Q: What is the target, and where does the binder sit?

A: It is GroES, the co-chaperonin of Streptococcus mutans serotype c. The site consists mostly of loops and strands, and the minibinder lays two helices across it.

Q: Here is the target sequence: MLKPLGDRVVVQLKEEKEQTVGGFVLAGASQEKTKKAQVVAVGEGVRTLTGELVASSLVQGDTILIENHVGTPVKDDGKDCLIIREADVLAVVND

And the starting binder: SYELYMEIRRLTEYLRNVLRQIEGVREEIRRAGGEERRRLEERLRRLERIARNVMRILMEAMRQQ

Modelled complex:
Amino acid sequence: MLKPLGDRVVVQLKEEKEQTVGGFVLAGASQEKTKKAQVVAVGEGVRTLTGELVASSLVQGDTILIENHVGTPVKDDGKDCLIIREADVLAVVND
Amino acid sequence: SYELYMEIRRLTEYLRNVLRQIEGVREEIRRAGGEERRRLEERLRRLERIARNVMRILMEAMRQQ
């Protein structure tokens, strides 16, 4: 299990349901500029110039929204994940 | 210094982000009940502590500028 450092966050992309029309996958559904992910692990936070710790606002289990292009792909416990920065998070989805 | 100036800008933007999250969680709490409400209230308390800590750090940094 990866333990992210600093302001880094390990997330797992949430699968979007495929839409079908007459047995075909509807291609337009995959054109979104953003994607949802679930937070798997959160770094401890960022140290200021004076050495004080600013904790992350995210917690494990949060659903978040990110842009399609962000993040570094990694394997974590055999699962495909992304490492992102907290600043990459556009929104927290409260479901 | 340039480093301090940039940190003040970063902390200010982070604080704004946290404050927006607080507003959102407060709205969700009005609609929530049971375990979901309890979870959201815990999140709110955490976010409020983060905001107070960042605000204190930011005020100190601005005093040194």

How are mutations judged?

A: Each variant is compared with the running best, initially this starting binder. All structures and outcomes come from computer prediction rather than measurement.

Q: The first round changes binder Glu7 to Met. Does the variant hold the target more tightly?

A: Seemingly not; its predicted grip loosens sharply. Glu7, in the first helix, rests against target Thr48 and Leu49 and hydrogen-bonds to the Leu49 backbone. Methionine cannot make a comparable bond, which may explain why no reliable complex emerges.

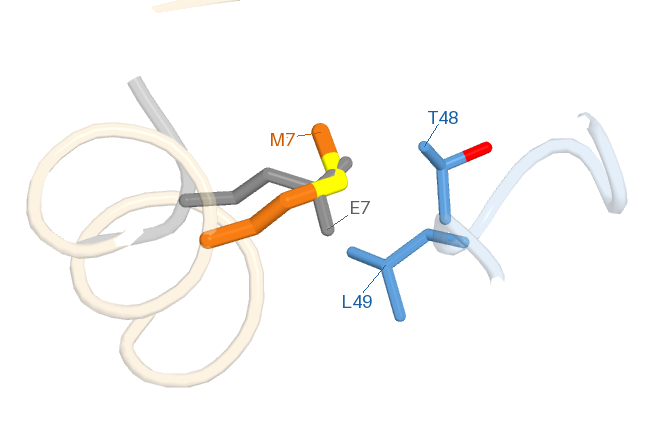
Binder Glu7 to Met beside target Thr48 and Leu49, with the old side chain gray, the new one orange and target residues blue. Each close-up shows one of several predicted models, with close polar atoms joined by dashes; some don't hold up in repeat predictions, and the text doesn't count them.

Q: What happens to binding with Tyr14 to Arg?

A: It likely falls steeply. This first-helix tyrosine lies against target Val54 and Glu86, hydrogen-bonding to Glu86 and the backbones of Ala55 and Ser57. With arginine the placement becomes uncertain; perhaps its broad tip fits poorly among these partners.

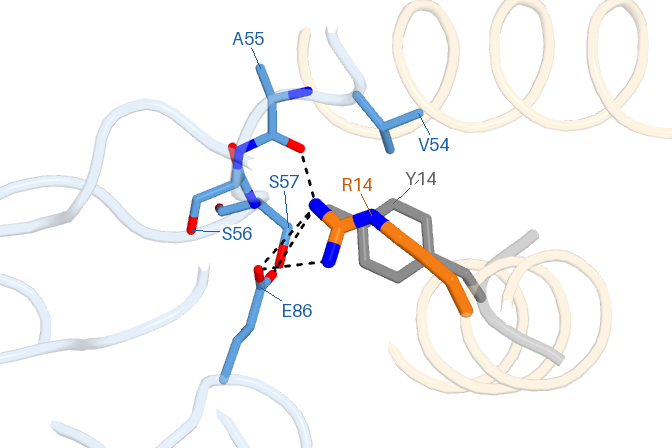
Tyr14 to Arg near target Val54, Ala55, Ser57 and Glu86.

Q: Claim: Glu7 to Thr together with Leu47 to Ala leaves binding about equal. True or false?

A: False; predicted binding is much worse, with no dependable docking. Threonine is probably too short for Glu7's bond to target Leu49, and alanine for second-helix Leu47's contact with target Ser57. Either or both could be responsible.

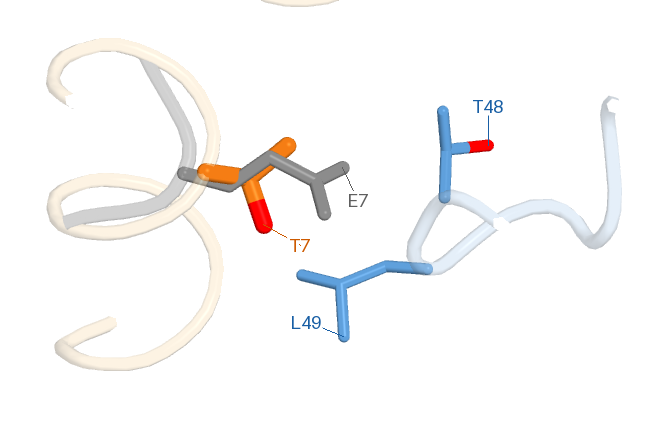
Glu7 to Thr, overlaid on the earlier design's pose, with target Thr48 and Leu49.

Q: Does Arg46 to His tighten the hold?

A: Apparently not; the modelled hold is far weaker. From the second helix, Arg46 hydrogen-bonds to the target's Ser56 backbone and leans on Val59. Histidine plausibly lacks the reach, and the binder finds no convincing position.

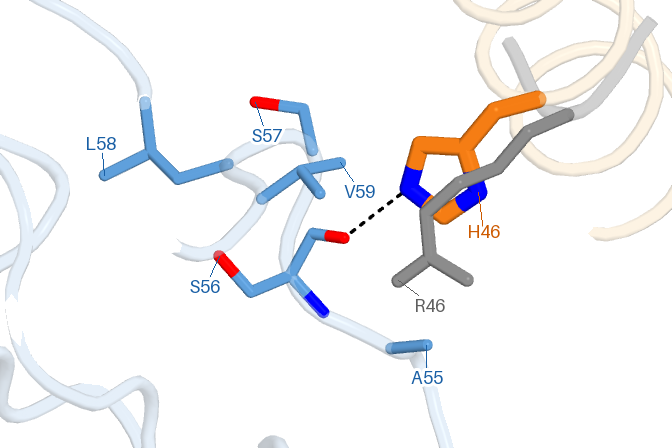
Arg46 to His beside the target stretch from Ala55 to Val59.

Q: What does Leu47 to Ile do to binding?

A: It likely goes down. Isoleucine loses leucine's contact with target Ser57, which binder Ile50 picks up, and binder Arg46 loses its backbone bond. Branching closer to the helix may disturb the local fit.

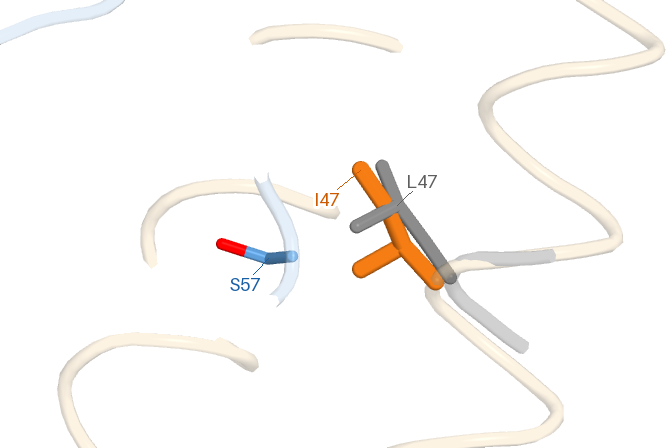
Leu47 to Ile near target Ser57.

Q: Claim: the Arg39 to Gln variant and the running best bind about equally. True?

A: False; the variant is predicted to bind worse. Neither side chain at this second-helix position keeps a stable contact with the target, so the contacts offer no explanation.

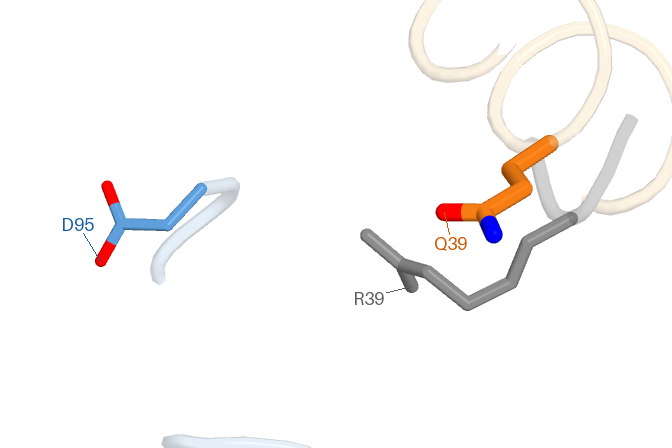
Arg39 to Gln with target Asp95.

Q: Does Leu40 to Tyr give a firmer grip?

A: Seemingly not; the computed grip stays similar. Leucine, on the second helix, only grazes target Asn94, while the larger tyrosine settles against it. The added contact brings no evident benefit, and leucine stays.

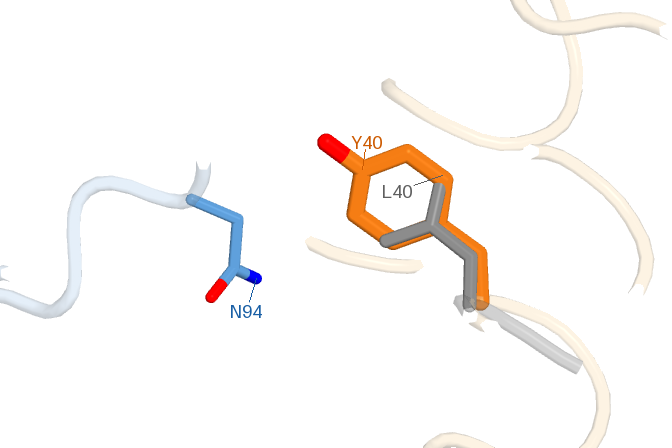
Leu40 to Tyr beside target Asn94.

Q: How does binding respond to Ile50 to Tyr?

A: It likely drops a long way. Ile50, in the second helix, just brushes target Ala55, Ser56 and Ser57. Tyrosine yields no trustworthy arrangement, suggesting too little room for a ring.

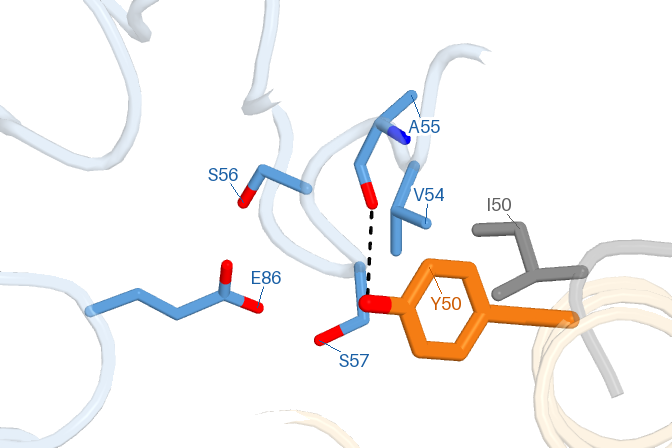
Ile50 to Tyr with target Val54 through Ser57 and Glu86.

Q: True or false: Arg46 to Lys leaves binding about the same?

A: False; it is expected to be far worse, and the binder's position is left unresolved. Lysine keeps the charge, so the contacts with target Ser56 and Val59 probably depend on arginine's length and flat, hydrogen-bonding tip. That would fit the histidine result too.

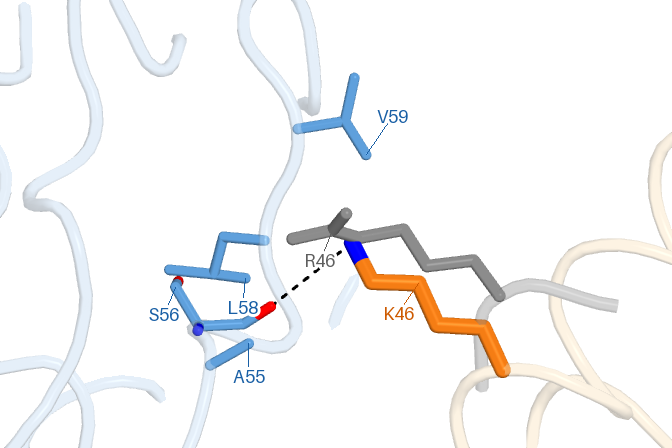
Arg46 to Lys near target Ala55, Ser56, Leu58 and Val59.

Q: Does the Leu47 to Gln variant hold on more tightly?

A: Seemingly not; its predicted grip loosens. Polar glutamine gives up the contact with target Ser57, and binder Arg46 slips off target Val59. As with isoleucine, Arg46 is affected, so leucine may help position this neighbor.

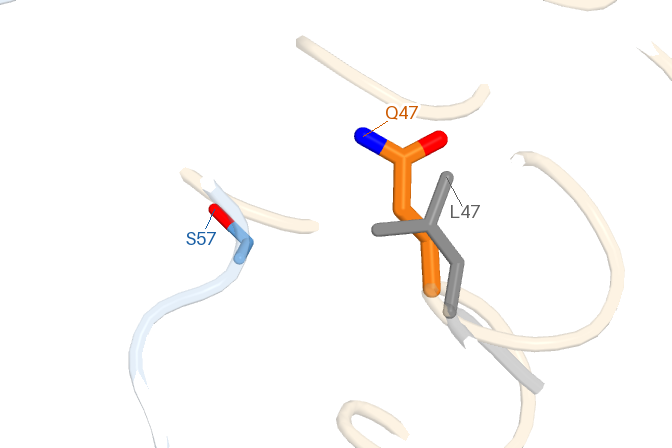
Leu47 to Gln beside target Ser57.

Q: What happens with Gln21 to Leu?

A: Binding likely declines. This first-helix glutamine hydrogen-bonds to target Ser57, whereas leucine touches target Val92 instead. The nonpolar contact apparently does not repay the lost bond.

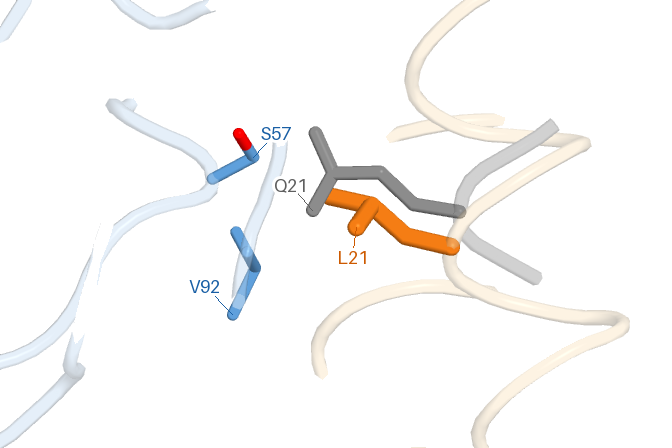
Gln21 to Leu with target Ser57 and Val92.

Q: Claim: Arg56 to Asn makes little difference. True or false?

A: False; modelled binding is worse. Arg56, on the second helix, forms a salt bridge with target Glu52. Short, neutral asparagine makes no lasting contact, and the missing charge pair is the probable cause.

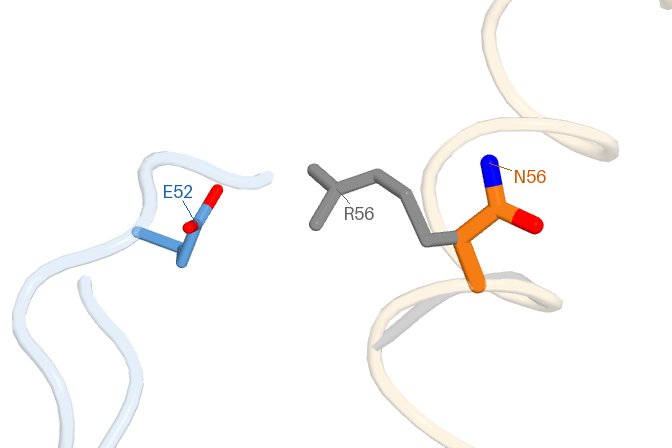
Arg56 to Asn near target Glu52.

Q: Is the hold tighter with Arg39 to Tyr?

A: Apparently not; it is predicted to be much looser. Arginine has no steady partner, and tyrosine merely skims target Val59 and Asp62, which explains little. Since both replacements remove a positive charge, longer-range attraction to the target's acidic groups might matter.

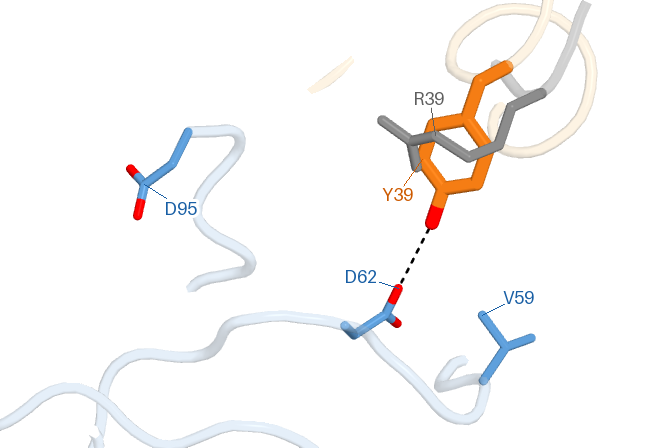
Arg39 to Tyr with target Val59, Asp62 and Asp95.

Q: What happens to binding with Tyr14 to Lys?

A: It likely goes up, and this becomes the running best. Lysine keeps the bond to the target's Ala55 backbone, loses the one to Ser57, and forms a salt bridge with Glu86. Elsewhere, binder Gln21 gains contact with target Val92, while binder Arg46 leaves target Val59. Given arginine's result, charge alone seems insufficient; lysine's compact tip may fit better.

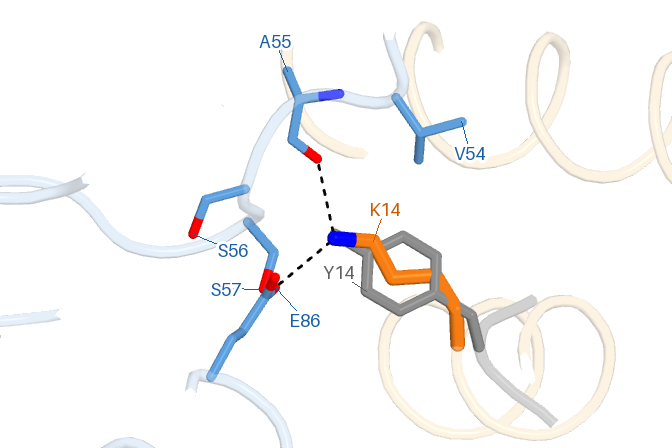
Tyr14 to Lys near target Val54, Ala55, Ser57 and Glu86.

Q: Claim: with Lys14 in place, Glu7 to Met leaves binding about equal. True?

A: False; computed binding is again far worse. Methionine still lies against target Thr48 and Leu49, but the backbone hydrogen bond disappears. Binder Gln21 and Leu47 also lose contact with target Val92 and Ser57, respectively. That bond may therefore anchor the wider interface.

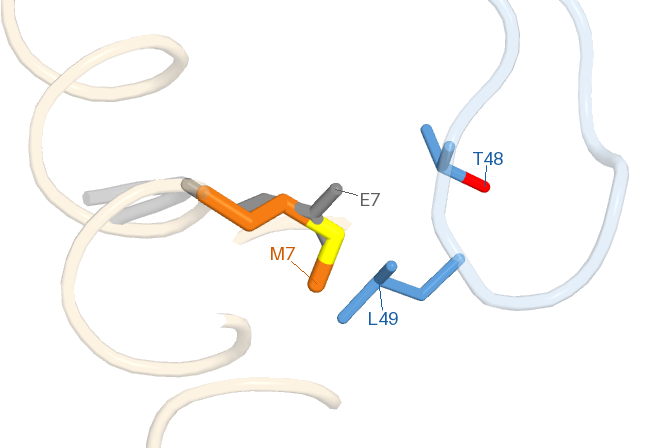
Glu7 to Met in the Lys14 design, with target Thr48 and Leu49.

Q: Does Arg10 to Tyr strengthen the grip?

A: Seemingly yes, by prediction, and it joins Lys14 in the running best. Arg10, in the first helix, has no consistent partner, whereas tyrosine rests on target Val46. Covering that nonpolar side chain plausibly outweighs binder Gln21 losing touch with target Val92.

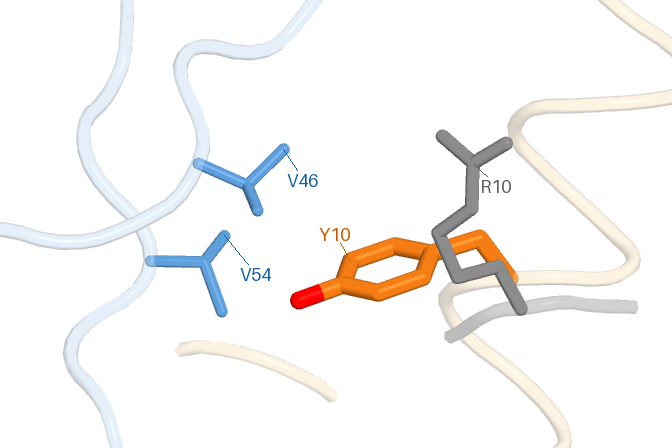
Arg10 to Tyr beside target Val46 and Val54.

Q: What becomes of binding with Lys14 to Ile plus Gln21 to Thr?

A: It likely falls heavily. Isoleucine still touches target Glu86 but gives up the salt bridge, the Ala55 bond and contact with Val54. Threonine trades the target Ser57 bond for contact with Val92. Binder Glu3 also leaves target Leu49, and binder Arg46 loses its backbone bond, by now to target Ser57. The lost polar bonds probably matter, but the two mutations' effects cannot be separated.

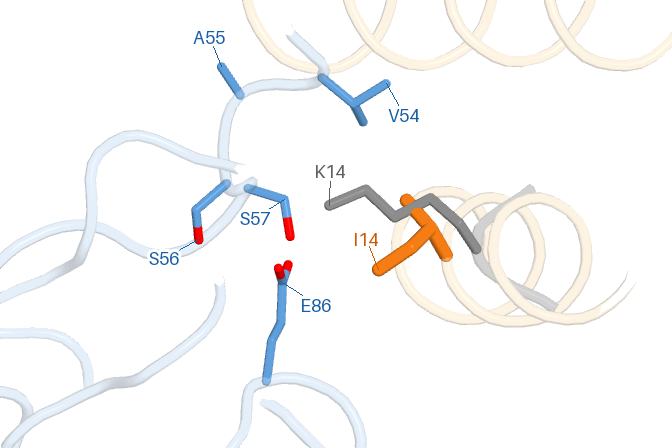
Lys14 to Ile with target Val54, Ala55, Ser57 and Glu86.

Q: Claim: a variant with Glu36 to Arg and Ile50 to Leu binds about as well as the running best. True or false?

A: False; it is predicted to bind better, and both mutations are kept. Glu36, in the second helix, hardly reaches target Asn94. Arginine hydrogen-bonds to the backbones of target Asn94 and Asp95 and lies against Asp95, where a positive charge should suit the acidic chain end. Leucine turns Ile50's glancing touch into close contact with target Ala55 and Ser57. Neither mutation can be credited alone.

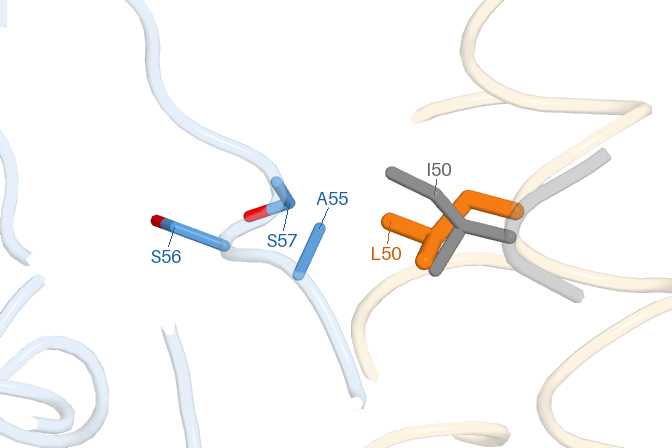
Ile50 to Leu beside target Ala55, Ser56 and Ser57.

Q: Which design is best overall?

A: The one combining Arg10 to Tyr, Tyr14 to Lys, Glu36 to Arg and Ile50 to Leu. It is predicted to bind far better than the start, with a confidently modelled interface.

Its sequence is: SYELYMEIRYLTEKLRNVLRQIEGVREEIRRAGGERRRRLEERLRRLERLARNVMRILMEAMRQQ

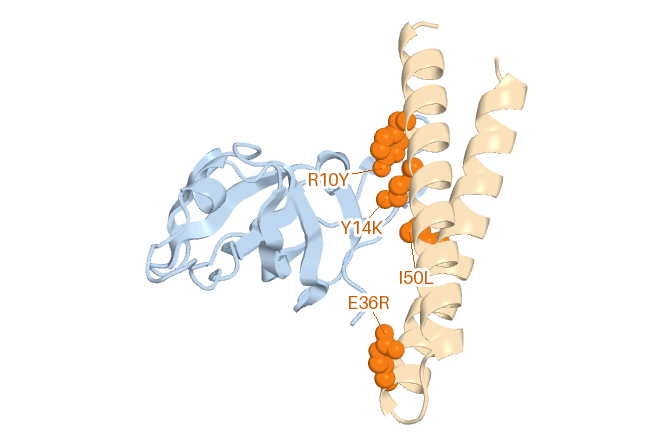
The final complex, with the target pale blue, the binder pale orange and side chains that differ from the start as orange spheres.

Q: What does this target want from a binder?

A: The predictions favor polar side chains that reach its backbone and acidic groups, supported by well-fitted nonpolar contacts. On the first helix, that means Glu7 bonding to target Leu49, Tyr10 covering target Val46, Lys14 linking target Ala55 and Glu86, and Gln21 bonding to target Ser57.

On the second helix, they favor Arg46 at the target's Ser57 backbone and Val59, and Arg56 paired with target Glu52. Arg36 at the target's tail and Leu50 against target Ala55 and Ser57 are supported as a pair. Arg43 bridges to target Asp62, though it is never varied.

They disfavor trading the polar bonds at binder positions 7, 14 and 21 for nonpolar contact, shortening Arg46 or Arg56, and putting tyrosine at 50. Arg39 and Leu47 seem worth keeping, although neither holds a steady target contact in the final model. Even lysine and arginine appear not to be interchangeable here: the predictions prefer lysine at 14 and arginine at 46.